The target was the family 4 glycosylhydrolase from Tetragenococcus.

Target sequence: MKKEHLQVVIAGGGSTYTPGIVQAMISSREQFPFSSLILYDIDESRNDDMFEIINYMLKKEKLADKVKLSQTSDPKKRIYWRRFYLLTITSWRYEDA

Starting minibinder: DPEILERAMFFLYLIKALLGPPVAGKVDAFIKEMEKLDLSPKETADKFMKFANKLLKDNEVSPMKRQQVKHLIESIKINAEILAQ

The two are predicted to dock like this:
Amino acid sequence: MKKEHLQVVIAGGGSTYTPGIVQAMISSREQFPFSSLILYDIDESRNDDMFEIINYMLKKEKLADKVKLSQTSDPKKRIYWRRFYLLTITSWRYEDA
Amino acid sequence: DPEILERAMFFLYLIKALLGPPVAGKVDAFIKEMEKLDLSPKETADKFMKFANKLLKDNEVSPMKRQQVKHLIESIKINAEILAQ
Repeated sequence: MKKEHLQVVIAGGGSTYTPGIVQAMISSREQFPFSSLILYDIDESRNDDMFEIINYMLKKEKLADKVKLSQTSDPKKRIYWRRFYLLTITSWRYEDA
Repeated sequence: DPEILERAMFFLYLIKALLGPPVAGKVDAFIKEMEKLDLSPKETADKFMKFANKLLKDNEVSPMKRQQVKHLIESIKINAEILAQ
């Protein structure tokens, strides 16, 4: 049976690409019903701003009670992401390190 | 590994949604082809990479959307590496 509770992490979640990606996720939700979304970005300020934008998008789509939105800037949390669908967006500094 | 195929399909549906017509039709056709074929993991990966490279060279994909597609293709690779561990 197909998974009905996908967990997704967006690495580089503070990127301006994130709203377009989240809209694509919402458009595909019937096929891939995600229930958890984590915005990860080392830049706390960008991540905070984007968290508010994505929160608004989820509320507008009436998904706020179906999708748990959270954020982190702690790189040590990556050890828990094996069970998550990891989406890496933008040419983020981590890759260049 | 059936989990990596599921994750790859997730990223393909995102690419389809991002690109819109007319390129979305090419992505949809590839998705349907992969669903019909009973391929080994290696054959599946090879067909994925072949399609991904072709998509990145498609003239109907704008430079901005091409960058987003590159990120989603890279995500498929990273998930495969995670699941192999």

All structures and binding effects described here came from computation rather than measurement.

## Design 1: H71F + I82Q

In the binder's fourth helix, H71 rested against target Y17, I89 and T90, while I82 touched target R82. The predicted effect of replacing both was positive, making this design the baseline. F71 kept the Y17 and I89 contacts, and Q82 hydrogen-bonded to target Y94. Either the more hydrophobic ring or the new bond may have helped.

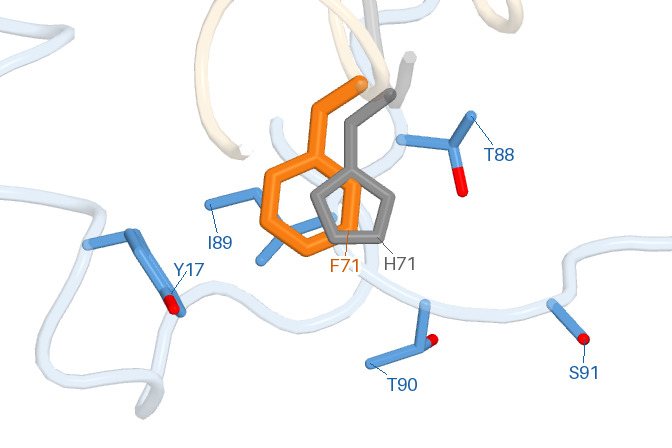
H71F, with the old side chain gray and the new one orange, beside target Y17, I89 and T90 in blue. In every panel, a dashed line is a polar contact in that particular model; some don't hold up in repeat predictions, and the text doesn't count them.

## Design 2: L18M + S75K + N79D

L18, in the first helix, touched target A24, while S75 and N79, in the fourth, hydrogen-bonded to the target backbone at T88 and L86. Predicted affinity decreased sharply. M18 still reached A24, but both bonds disappeared. Short, neutral polar groups probably suited this exposed strand better than charged ones.

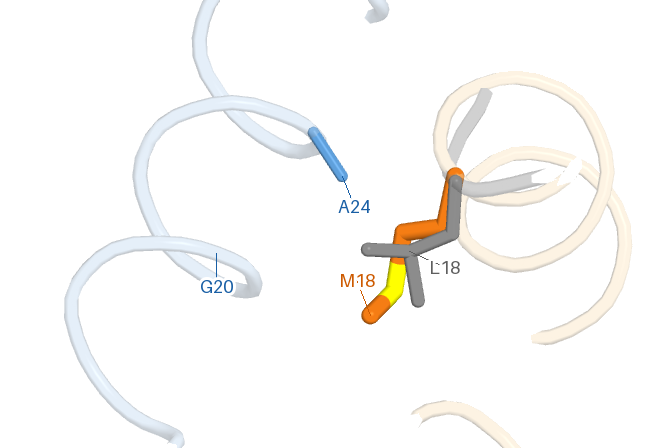
L18M beside target G20 and A24.

## Design 3: F11Y + F71Y + I78T

Binder F11 lay against target L87, F71 against Y17 and I89, and I78 against L86, T88 and W92. This design came out far behind the baseline in the prediction. Y11 bonded to the target's L86 backbone, while binder N79 lost its bond there. Y71 added target T90, and T78 kept only L86. Three added hydroxyls may have been poor compensation for lost hydrophobic contact.

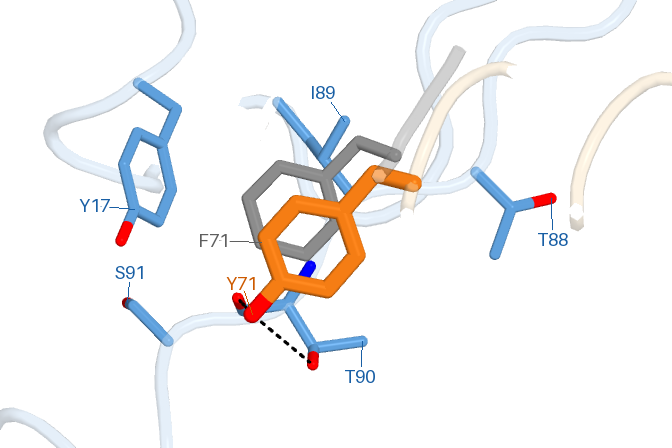
F71Y with target Y17, I89 and T90.

## Design 4: E3D + R7K + F71L

Binder E3 formed a salt bridge with target K3, R7 bonded to the backbone of target R83 and F84, and F71 touched target Y17 and I89. The result was a large predicted loss. K7 still found the target backbone and L71 kept both partners, but D3 lost the salt bridge, probably because aspartate was too short.

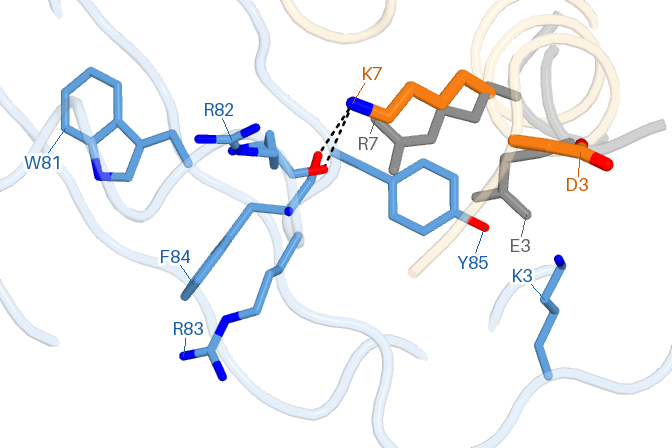
R7K and E3D near target K3 and R82 through Y85.

## Design 5: E3L + F11L + Q68R

In the baseline, E3, F11 and Q68 met target K3, L87 and Y17, respectively. The predicted effect was strongly negative. L3 traded the salt bridge for contact with target Y85, while L11 and R68 only grazed their partners. Loosening three separate contacts could explain the drop.

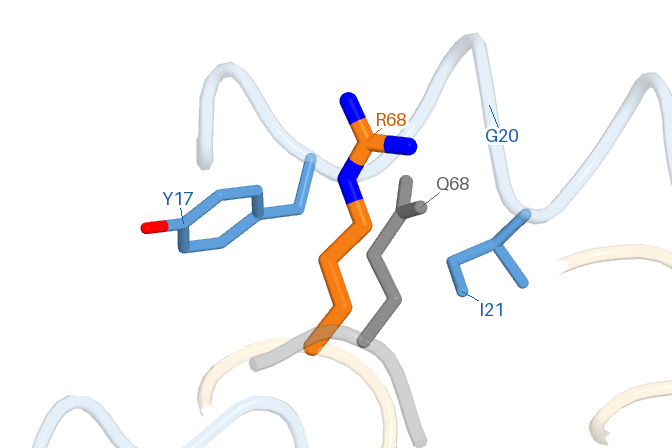
Q68R beside target Y17, G20 and I21.

## Design 6: L37Q + E74Q + Q82L

Binder L37 sat in a loop without lasting target contact, E74 formed a salt bridge with target R93, and Q82 bonded to target Y94. Predicted affinity increased, and all three substitutions entered the baseline. Q37 stayed off the interface, Q74 brushed target L87, and L82 settled against target Y85. The first helix also picked up packing against target F84. With two polar interactions gone, the contacts offered no clear explanation.

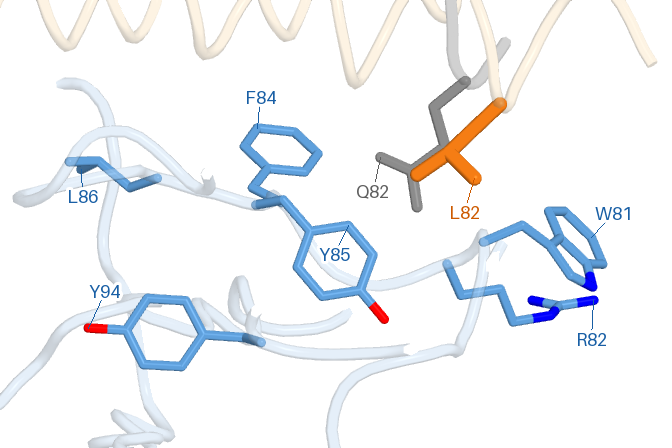
Q82L among target R82, Y85 and Y94.

## Design 7: F10V + F71Y

Binder F10 nestled among target V8, M25, F32 and F84, and F71 now spanned target Y17 and L87 through T90. The pair came out behind in the prediction. Y71 added hydrogen bonds to T90, but V10 lost V8 and M25. Underfilling that hydrophobic patch may have outweighed the new bonds.

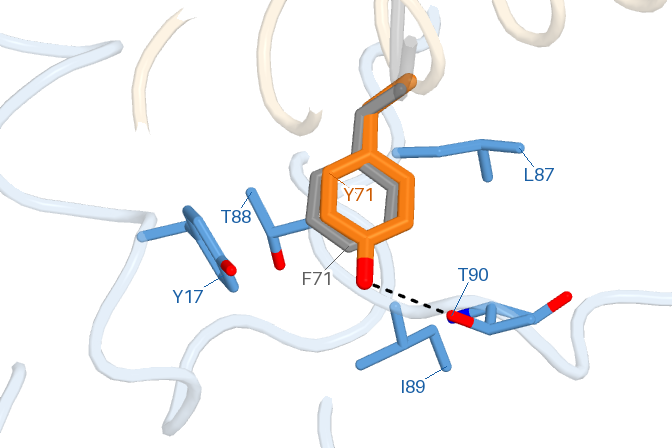
F71Y against target Y17 and L87 through T90.

## Design 8: F71N

This substitution removed only the binder ring covering target Y17 and L87 through T90. Predicted affinity was about unchanged, and the baseline kept F71. N71 gave up the packing but hydrogen-bonded to target T90, suggesting that a well-placed polar group could stand in for the ring.

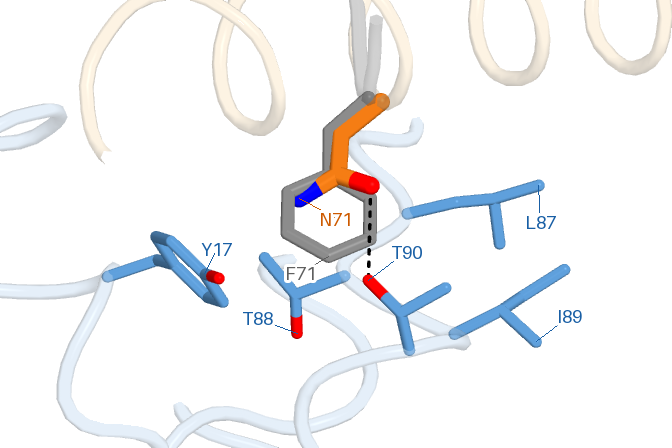
F71N near target Y17 and T90.

## Design 9: E81R

E81, late in the binder's fourth helix, had no consistent target partner. Reversing its charge brought a predicted loss. R81 reached target Y94, while binder M64 lost its contact with target Y17 and binder Q68 its hydrogen bond there. Extra positive charge may also have suited this arginine-rich part of the target poorly.

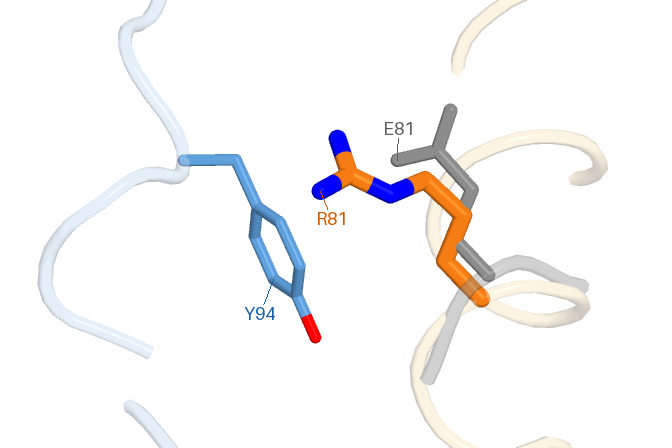
E81R beside target Y94.

## Design 10: F11L + Q74K

Binder F11 now leaned on target L86, and Q74 only skimmed target L87. Predicted affinity decreased steeply from the baseline. L11 moved to target F84 and K74 lay against L87, while binder F10 lost target M25. Disturbed packing along the first helix was one possible cause, though the added charge could also have mattered.

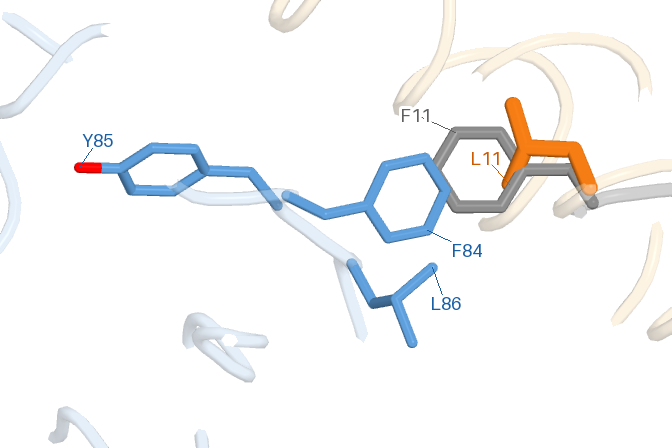
F11L with target F84, Y85 and L86.

## Design 11: A17Y + N79E

The binder's small A17 faced target A24, and N79 bonded to the backbone of target Y85. A large predicted loss followed. The new tyrosine touched target A24, S27 and S28, E79 bonded to the target's L86 backbone, and the binder shifted position. The bulky ring may have been hard to accommodate between closely spaced helices.

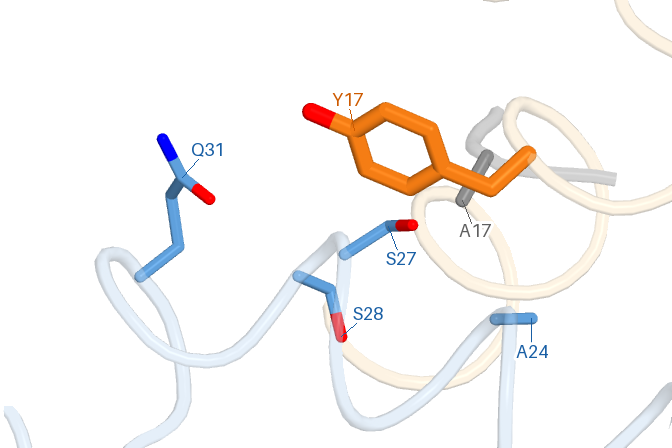
Binder A17Y against target A24, S27, S28 and Q31.

## Design 12: E6I + R7H + F11L

Binder E6 paired with target K3, R7 bonded to the backbone of target W81 and R83, and F11 touched target L86. The design came out roughly level in the prediction and was not kept. I6 met target M1, K3 and Y85, while H7 and L11 made only glancing contact. The binder repositioned, and new bonds from its Q74 and S75 to the target backbone may have compensated.

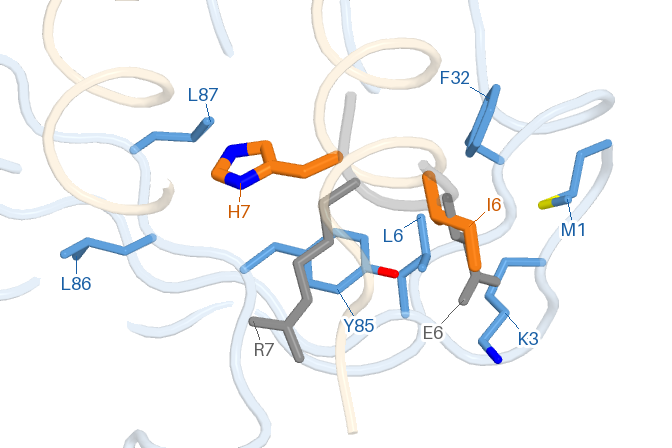
E6I and R7H near target M1, K3, Y85 and L86.

## Design 13: F71L

Binder F71 still stretched across target Y17 and L87 through T90. With leucine there, the predicted effect was negative. L71 retained only Y17 and I89, and the binder moved on the target. Leucine offered neither phenylalanine's broad face nor asparagine's hydrogen bond, which may explain why it trailed both.

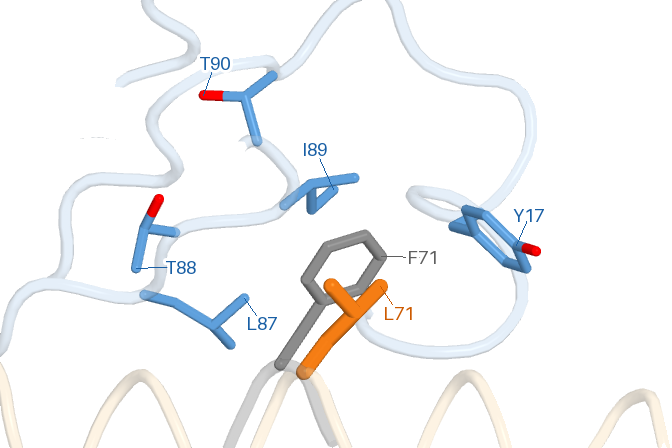
F71L beside target Y17 and L87 through T90.

## Design 14: F10Y + L18R + I78W

Binder F10 occupied the patch around target V8 and M25, L18 touched target A24, and I78 touched target L87. These larger replacements came out behind the baseline in the prediction. R18 added target G20 and W78 added target A11, while Y10 gained target L6 but lost V8 and M25. Its hydroxyl may have fitted that oily patch poorly.

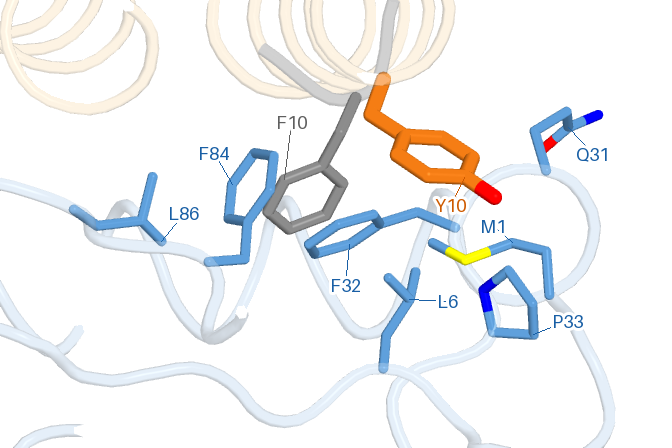
F10Y among target L6, F32 and F84.

## Design 15: M49E

M49, in the binder's third helix, made no regular contact with the target. Glutamate there produced a predicted gain and joined the baseline. E49 also stayed off the interface, although binder R7 switched to the backbone of target R82 and F84 and rested against Y85. Any benefit was presumably indirect, and the contacts did not reveal its cause.

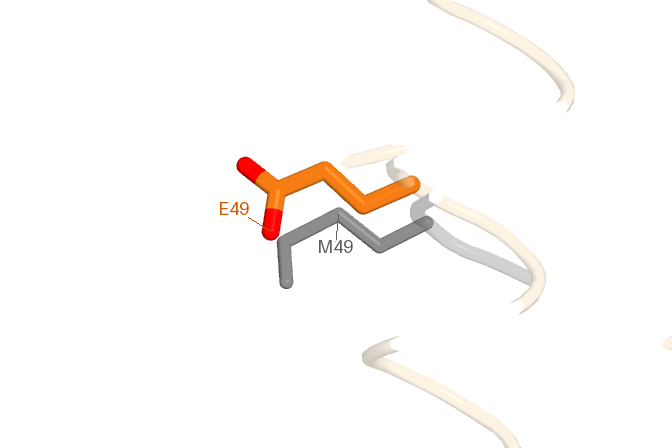
M49E, with no target residue near enough to draw.

## Design 16: E6R + F10L

Binder E6 touched the target only lightly, whereas F10 now met target L6, V8, M25, F32 and Y85. Predicted affinity decreased. R6 formed a salt bridge with target E4, but L10 reached only target F32 and F84. As with valine, the smaller side chain probably left the patch underfilled.

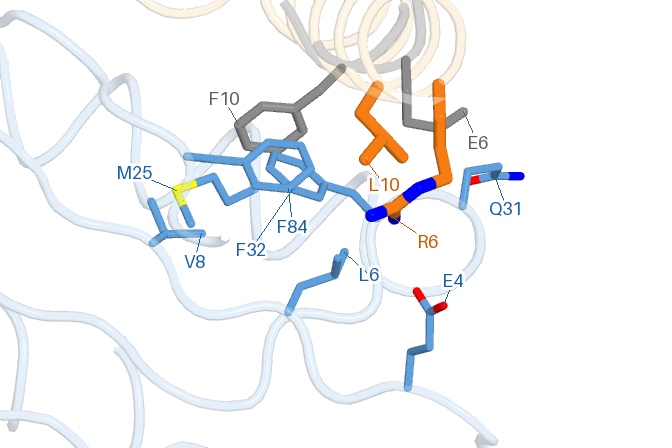
F10L and E6R near target E4, V8, M25, F32 and F84.

## Design 17: M9N + L82V + Q85I

Binder M9 grazed target M1 and F32, L82 lay against target Y94, and Q85 bonded to target R82. The predicted effect was about neutral, so the baseline stood. N9 brushed F32, V82 turned to target R82, and I85 lost the hydrogen bond. These peripheral contacts appeared to be exchangeable.

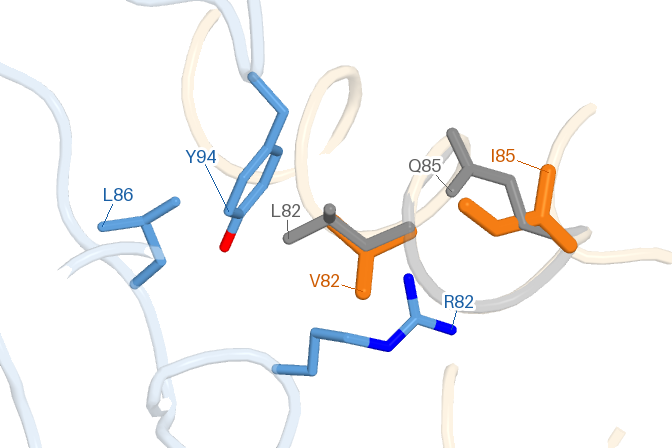
Binder L82V and Q85I beside target R82, L86 and Y94.

## What the target wanted

Design 15 was the best overall and came out far ahead of the start in the prediction. It carried L37Q + M49E + H71F + E74Q + I82L, and its interface was modelled with confidence.

Final sequence: DPEILERAMFFLYLIKALLGPPVAGKVDAFIKEMEKQDLSPKETADKFEKFANKLLKDNEVSPMKRQQVKFLIQSIKINAELLAQ

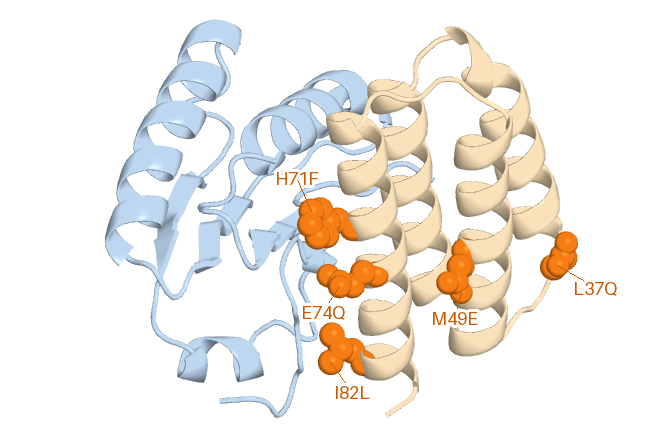
The final complex, with the target pale blue, the binder pale orange and side chains that differ from the start as orange spheres.

On the binder's first helix, the predictions favored phenylalanine at position 10, facing target V8, M25 and F32. Every design replacing it fell behind, though each carried other substitutions. Hydrophobic F11, L14 and L18 and the small A17 covered target A24, M25 and L87, while E3 paired with target K3 and R7 bonded to the target backbone. R7 and F11 could be replaced without predicted cost in one design that repositioned the binder.

On the fourth helix, the predictions favored phenylalanine or asparagine over leucine at position 71. Neutral polar Q74, S75 and N79 bonded to the target backbone from L86 to T90, with Q68 meeting target Y17 and hydrophobic I78 covering target T88 and W92. Position 82 appeared more tolerant.

The predictions argued against arginine at binder position 81. Less certainly, because these substitutions came in groups, they also argued against replacing E3, adding bulk at position 17, and placing charges at positions 75 and 79, where the binder met the target's exposed strand.